Interviewer: A tryptophan sits on a helix near the end of our target, a protein called Regulator. Here are the sequences.

Target: MTDDAIESRLRSNPFFAGLEPEDLPRLASRATWRTVPANGIVFEHGDRAGSFFLLCEGAIVIEVPAISGPSLEVQRLGPGDVLGWSWLIPPYRWSFQARAEGETALIEFDGEAVREECERDPVFGYRVLKRFSSLMSERLEAARLKMMEEWNPPGFA

Starting minibinder: SIRERRDHLVSVIKDVLGFDTVEEAKRFLSENLGINVTDDPSQDAIVVDQLSRFLRVLALIFT

Predicted complex (target, then binder):
Amino acid sequence: MTDDAIESRLRSNPFFAGLEPEDLPRLASRATWRTVPANGIVFEHGDRAGSFFLLCEGAIVIEVPAISGPSLEVQRLGPGDVLGWSWLIPPYRWSFQARAEGETALIEFDGEAVREECERDPVFGYRVLKRFSSLMSERLEAARLKMMEEWNPPGFA
Amino acid sequence: SIRERRDHLVSVIKDVLGFDTVEEAKRFLSENLGINVTDDPSQDAIVVDQLSRFLRVLALIFT
Repeated sequence: MTDDAIESRLRSNPFFAGLEPEDLPRLASRATWRTVPANGIVFEHGDRAGSFFLLCEGAIVIEVPAISGPSLEVQRLGPGDVLGWSWLIPPYRWSFQARAEGETALIEFDGEAVREECERDPVFGYRVLKRFSSLMSERLEAARLKMMEEWNPPGFA
Repeated sequence: SIRERRDHLVSVIKDVLGFDTVEEAKRFLSENLGINVTDDPSQDAIVVDQLSRFLRVLALIFT
């Protein structure tokens, strides 16, 4: 696993391509390649969110683990998707479990190190936060639309 | 059991939304979403379905 291979994946991904070219080696130096076997757990509900991920190959199921019976699948991620913004904002905890459906390849970023770099270099920090703000905004919009589709909340006609 | 699954899903929603108690979560679900967690066992399957749908909305945000 090399920084060059990681940096190349970042350049080709629309989320990271929105950063400046000099930002990519900085992120790559804070990341490692991670392979997760089929049904392997990437993180559990309640775990400290000290990382975020780029899904390169395979699939991740976001779920509520069951005490008995099948787990509740609540979302599914595929190659190219960025997983996790909980590392940015207190309380820094995962709300759900992430499980690899099949053998899965991830790039795992050290979120604490990236946050430190953002504080050290506010111009870099602004660019990183702007990208993650867009991600969070997209997710809020998707949730809002699904909410309206599933419910007719009081005060909305 | 379906009731145990229902109560588990309420507990997860409590934690995701940051309520202190299950009763606060149940009040939120009733008042804002019309999801009524009651003692009537005939409603348990319907409520589990409603809670599951809401958790899928929450997962769009909290991942």

How does the binder meet that tryptophan?

Designer: Binder Leu33 and Phe54 rest against it, at target position 151. The binder's third helix supplies most of the interface, helped by the first. Every structure and outcome here is a prediction from modeled complexes, not a measurement.

Interviewer: If binder substitutions Leu9Lys and Ile61Phe were the only differences from the start, would predicted binding stay the same?

Designer: No, it would fall sharply. Phe61 trades target Ala143 for Trp85, Met136 and Arg139, while Lys9 puts a charge beside target Leu72. Binder Arg5 and Val12 lose their contacts, suggesting the first helix shifts. The start remains the current lead.

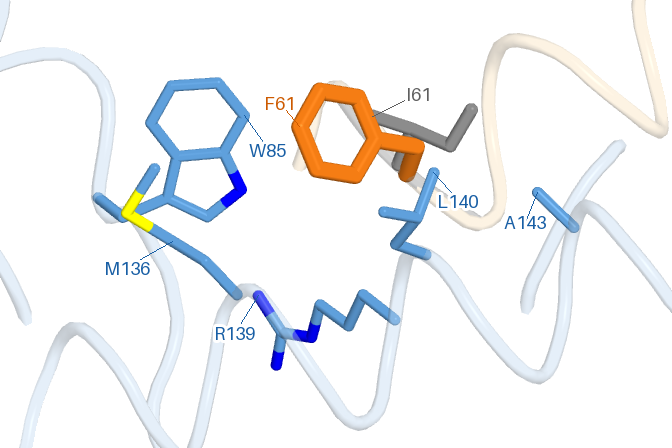
Ile61Phe beside target Trp85, Met136, Arg139 and Leu140, with the old side chain gray, the new orange and target residues blue. The close-ups each come from a single predicted structure, whose polar contacts are dashed; some don't hold up in repeat predictions, and the text doesn't count them.

Interviewer: Up, down or flat: predicted binding after Arg53Gln and Leu55Ile?

Designer: Down. Neutral Gln53 touches target Trp151 but gives up the salt bridge to Glu150, a plausible cost. Ile55 keeps leucine's partners, target Leu72 and Phe96.

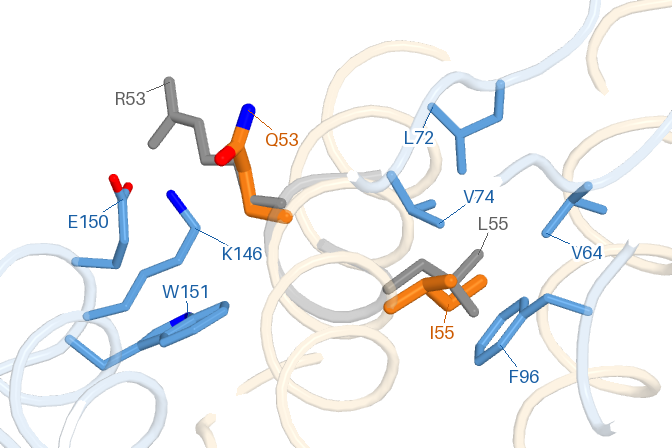
Arg53Gln and Leu55Ile near target Leu72, Phe96, Glu150 and Trp151.

Interviewer: Do Phe54Tyr and Arg56Asn strengthen or weaken the modeled complex?

Designer: They weaken it. Tyr54 still meets target Met147 and Trp151, and Asn56 bonds to the target backbone at Val74 instead of Glu73. Binder Leu33 loses its hydrogen bond to the tryptophan, but no single cause stands out.

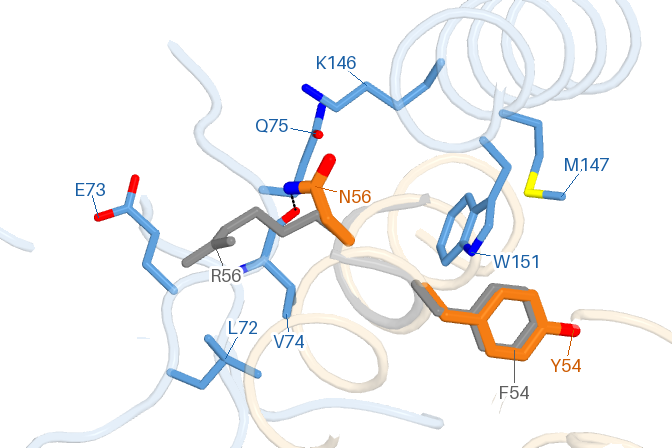
Phe54Tyr and Arg56Asn near target Glu73, Val74, Met147 and Trp151.

Interviewer: With Leu9Gln and Arg56Gly, would predicted binding hold steady?

Designer: No, it would drop steeply. Gln9, like leucine, only grazes the target. Gly56 loses the bond to target Glu73 and most contact with Val74, and binder Leu33 leaves target Trp151. Glycine may also loosen the helix.

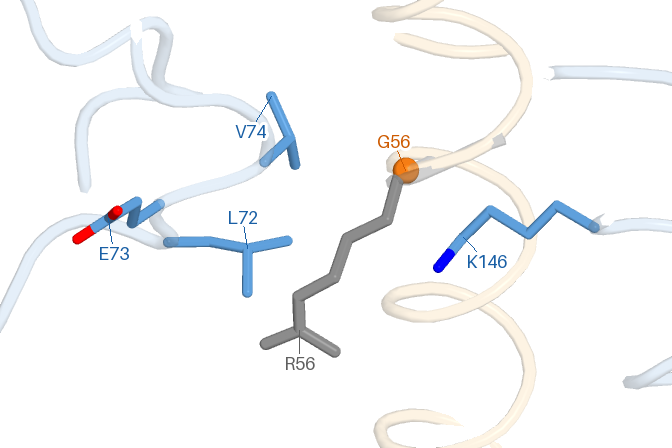
Arg56Gly beside target Glu73 and Val74.

Interviewer: Is predicted binding up, down or flat after Arg5Lys and Ala59Val?

Designer: Far down, with no reliable placement of the binder. Arg5 bonds to the backbone of target Pro70, and Ala59 nestles against target Val74 and Phe96. A branched valine may not fit there, though either substitution could be responsible.

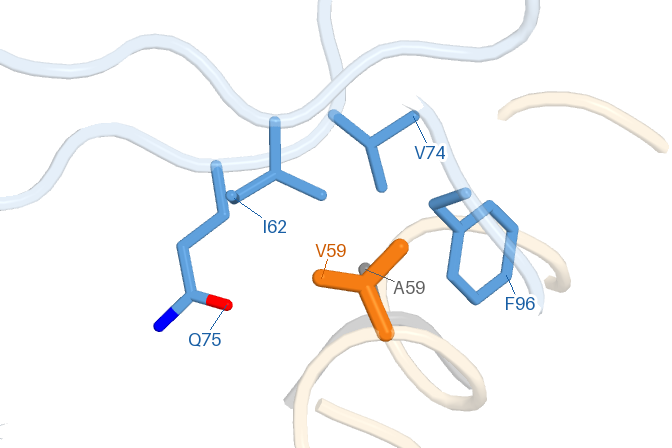
Ala59Val beside target Val74 and Phe96.

Interviewer: Do Leu33Phe and Ile61Ala strengthen or weaken predicted binding?

Designer: Neither, so the start stays. Phe33 loses its hydrogen bond to target Trp151 but spreads over Met147, Trp151, Pro153 and Phe156. Ala61 keeps its backbone bond to target Trp85 while leaving Leu140 and Ala143. Gain and loss may cancel.

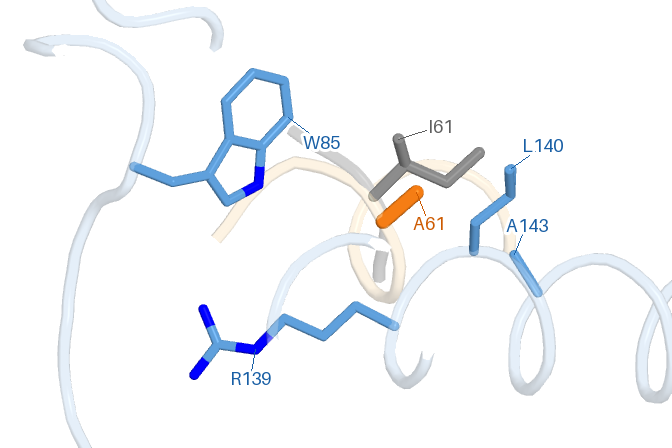
Ile61Ala near target Trp85, Leu140 and Ala143.

Interviewer: If only Gln43Met and Thr63Val changed, would predicted binding stay level?

Designer: Yes, roughly, and neither is kept. Binder position 43 has no stable partner either way. Val63 still touches target Ile62 and bonds through its backbone to Arg139. Threonine's other hydrogen bonds disappear, so they seem dispensable.

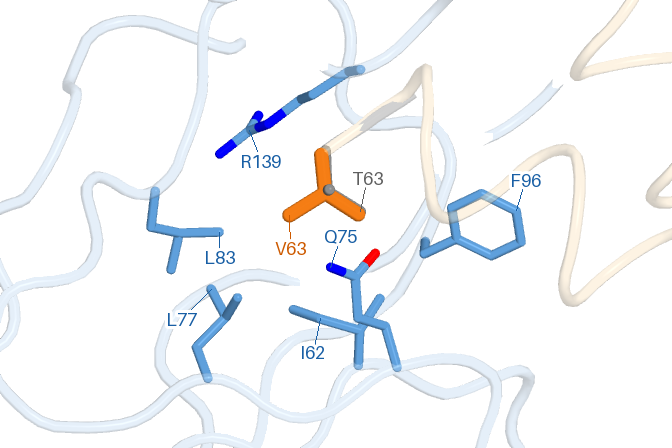
Thr63Val near target Ile62, Gln75 and Arg139.

Interviewer: Up, down or flat in the prediction: Leu33Phe with Leu60Met?

Designer: Up, making this design the current lead. Phe33 covers target Met147, Trp151 and Pro153, where leucine reached only the tryptophan, and binder Val57 now touches that ring too. Met60 keeps target Ala142, Ala143 and Lys146. Broader nonpolar packing plausibly helps, but neither substitution is isolated.

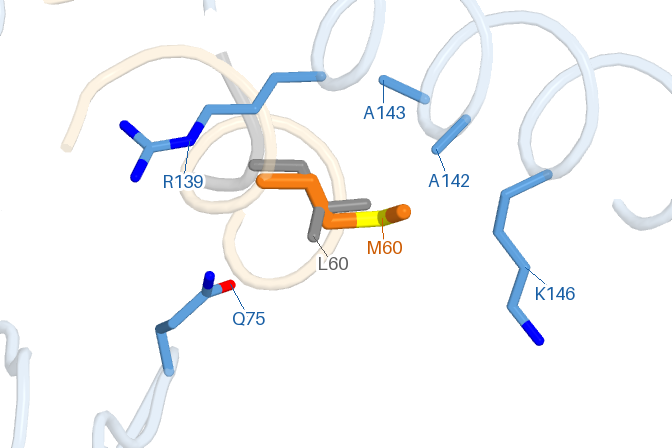
Leu60Met beside target Ala142, Ala143 and Lys146.

Interviewer: On that lead, do Arg5Leu and Leu55Tyr strengthen or weaken the modeled complex?

Designer: They weaken it greatly, leaving no dependable arrangement. Leucine cannot replace arginine's side-chain bond to target Pro70, and tyrosine may be too large for the space by target Leu72 and Phe96.

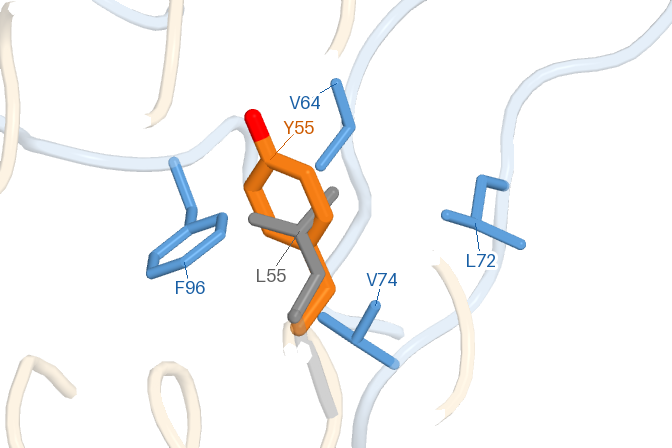
Leu55Tyr near target Leu72 and Phe96.

Interviewer: Would predicted binding be unchanged by Phe54Ala and Ala59Trp?

Designer: No, it would plunge, and the binder's position is again uncertain. Ala54 removes a ring that lies against target Trp151, while Trp59 brings great bulk to where alanine meets target Val74 and Phe96. I suspect a gap, crowding, or both.

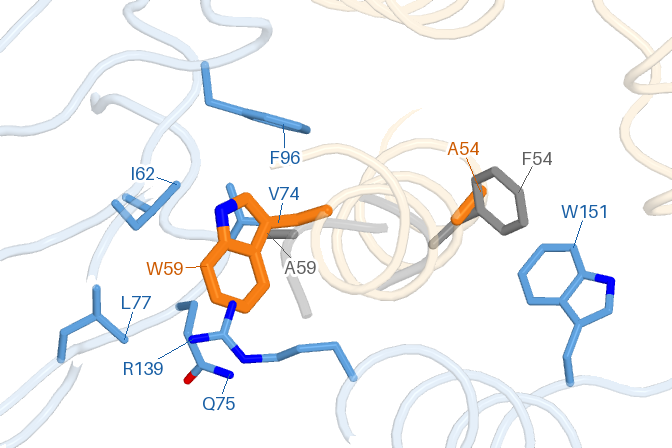
Phe54Ala and Ala59Trp near target Val74, Phe96 and Trp151.

Interviewer: Up, down or flat: predicted binding after Asp15His and Ser52Glu?

Designer: About flat, so the lead stands. His15 loses a faint contact with target His45, and Glu52 touches target Leu72 as serine does. Binder Ser1 and Arg5 gain bonds to target Ser68, without evident benefit.

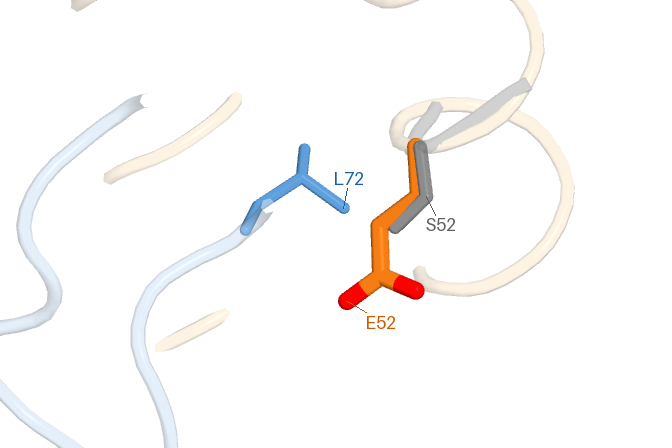
Ser52Glu beside target Leu72.

Interviewer: Do Leu58Lys and Ile61Thr strengthen or weaken predicted binding?

Designer: They weaken it severely, with no convincing complex. Leu58 brushes target Phe96 and Met147, and Ile61 lies against target Leu140 and Ala143. Charged and polar replacements probably suit these greasy surroundings poorly.

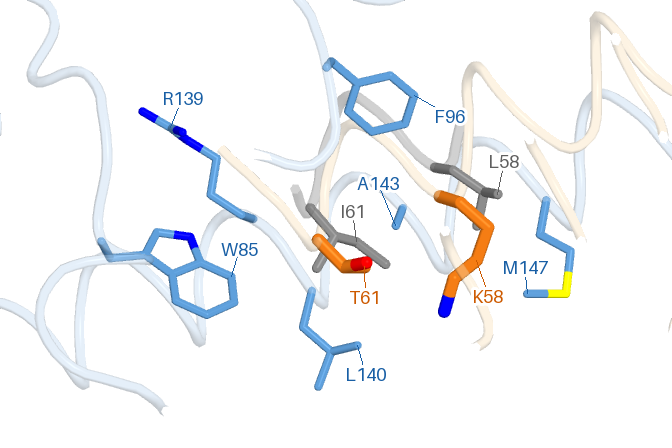
Leu58Lys and Ile61Thr near target Phe96, Leu140, Ala143 and Met147.

Interviewer: If Met60Tyr and Thr63Phe were the only differences from the current lead, would predicted binding match it?

Designer: No, it would be far lower. Tyr60 adds target Gln75, and Phe63 reaches target Gln75, Leu77, Leu83 and Arg139. The added contacts don't explain the fall, although two rigid rings so close together might strain the fit.

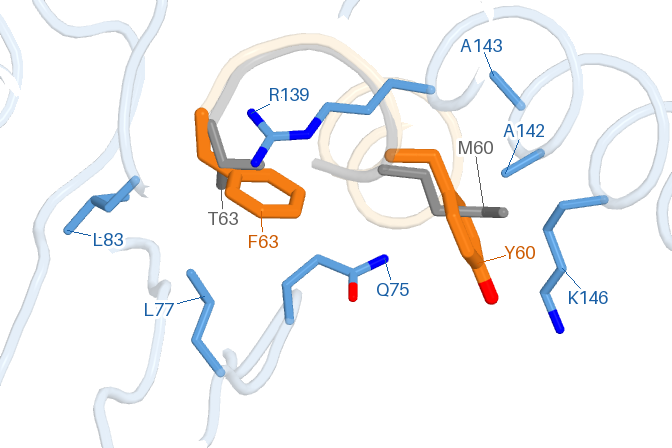
Met60Tyr and Thr63Phe near target Gln75, Leu77, Leu83 and Arg139.

Interviewer: Up, down or flat for predicted binding: Val57Phe and Met60Ile?

Designer: Far down. Both keep their partners, and Ile60 adds target Arg139. However, binder Phe33 loses target Met147 and Pro153, and binder Phe54 also leaves that methionine. The larger Phe57 may push its neighbors away.

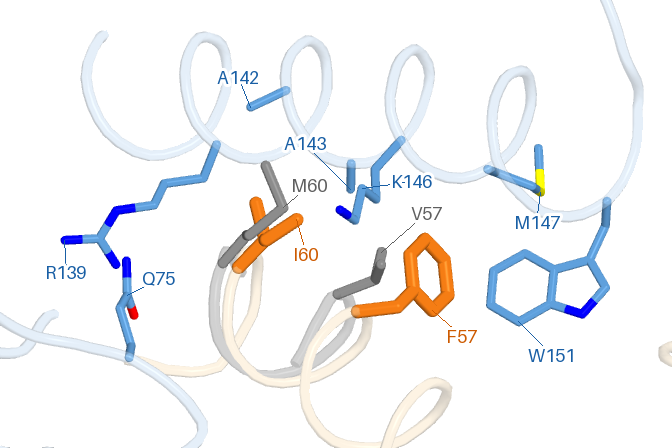
Val57Phe and Met60Ile along target Ala143, Lys146, Met147 and Trp151.

Interviewer: Do Ile35Glu and Ser52Leu strengthen or weaken the modeled complex?

Designer: They weaken it. Glu35, in a binder loop, gains a hydrogen bond to target Trp151, and Leu52 stays on target Leu72. Losses elsewhere may outweigh that bond: binder Arg5, Phe33 and Phe54 part from target Pro70, Pro153 and Met147, respectively.

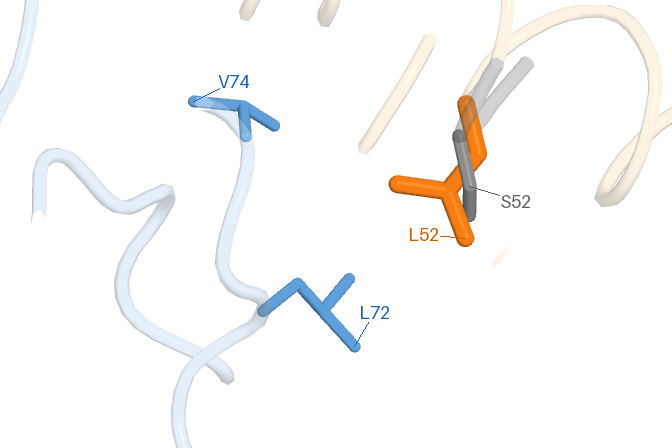
Ser52Leu near target Leu72 and Val74.

Interviewer: With Val12Phe and Thr63Met, would predicted binding remain the same?

Designer: No, it would rise, and this design becomes the current lead. On the first helix, Phe12 reaches beyond valine's partner, target Val64, to His45, Pro65 and Phe96. At the binder's tip, Met63 keeps target Ile62 and adds packing against Gln75, Leu77 and Arg139. Both seem to fill available space, so I can't divide the credit.

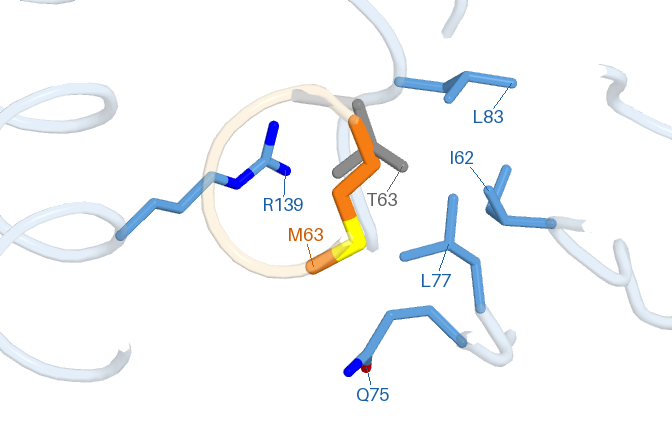
Thr63Met near target Ile62, Gln75, Leu77 and Arg139.

Interviewer: Up, down or flat against that lead: predicted binding after His8Glu and Arg53Ile?

Designer: Down. Glu8 swaps histidine's bond to the backbone of target Pro65 for bonds to Ser68. Ile53 rests on target Glu150 and Trp151, which arginine only skims in this lead. The contacts offer no clear reason, though both substitutions make the binder more negative near an acidic target residue or elsewhere along its face.

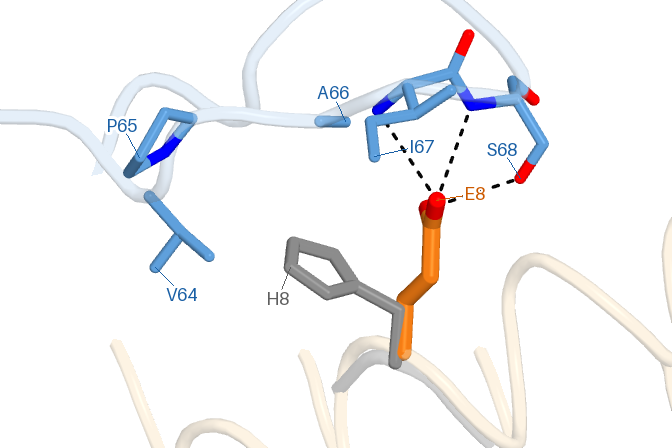
His8Glu beside target Pro65, Ile67 and Ser68.

Interviewer: Do Met60Gln and Phe62Gln strengthen or weaken predicted binding?

Designer: They weaken it. Gln60 loses target Lys146. Gln62 bonds to target Ser95 and still touches Phe96, but leaves Trp85, as does the backbone bond from binder Ile61. The new polar contact probably cannot repay the lost packing.

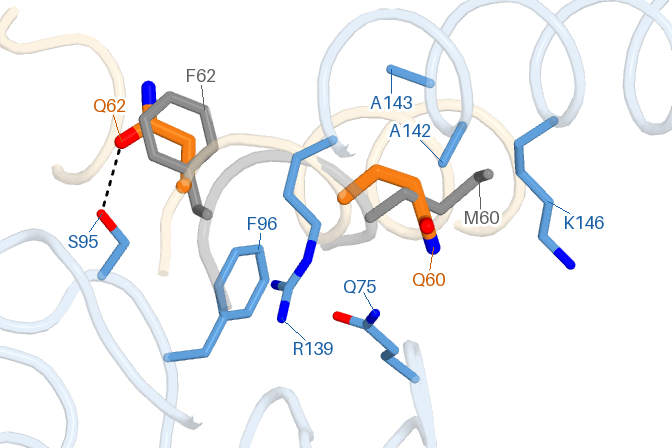
Met60Gln and Phe62Gln near target Ser95, Phe96, Ala143 and Lys146.

Interviewer: Which design is best overall?

Designer: The one carrying Val12Phe, Leu33Phe, Leu60Met and Thr63Met. It is predicted to bind far better than the start, and its interface is modeled with confidence.

Final minibinder: SIRERRDHLVSFIKDVLGFDTVEEAKRFLSENFGINVTDDPSQDAIVVDQLSRFLRVLAMIFM

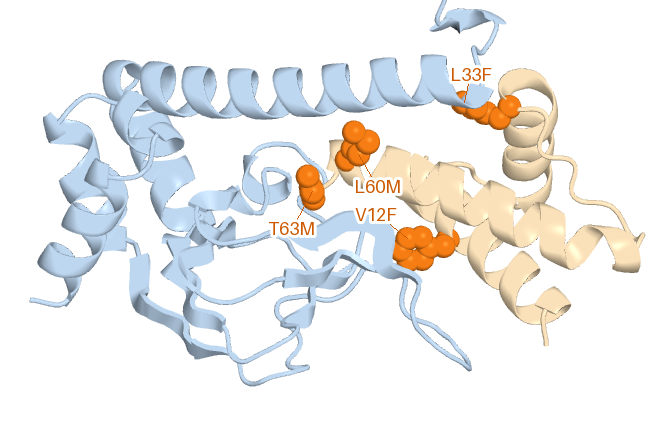
The final complex, with the target pale blue, the binder pale orange and side chains that differ from the start as orange spheres.

Interviewer: What does this target want from a binder?

Designer: The predictions favor a largely nonpolar third helix with carefully sized side chains. On the binder, that means Leu55, small Ala59 and aromatic Phe62 around target Phe96; compact Val57 and hydrophobic Ile61 by target Ala143; and flexible methionines at 60 and 63. Binder Phe33 and Phe54 cover target Trp151, while Phe12 spans target Val64 and Phe96. Binder Arg5, His8 and Arg56 supply hydrogen bonds to the target's backbone.

The predictions disfavor designs with extra bulk at binder positions 55, 57 or 59, rings at both 60 and 63, glycine at 56, or polar residues replacing the nonpolar ones at 58 and 60 through 62. Substitutions come in pairs, so these preferences are inferences, and additional contacts alone are no promise of better predicted binding.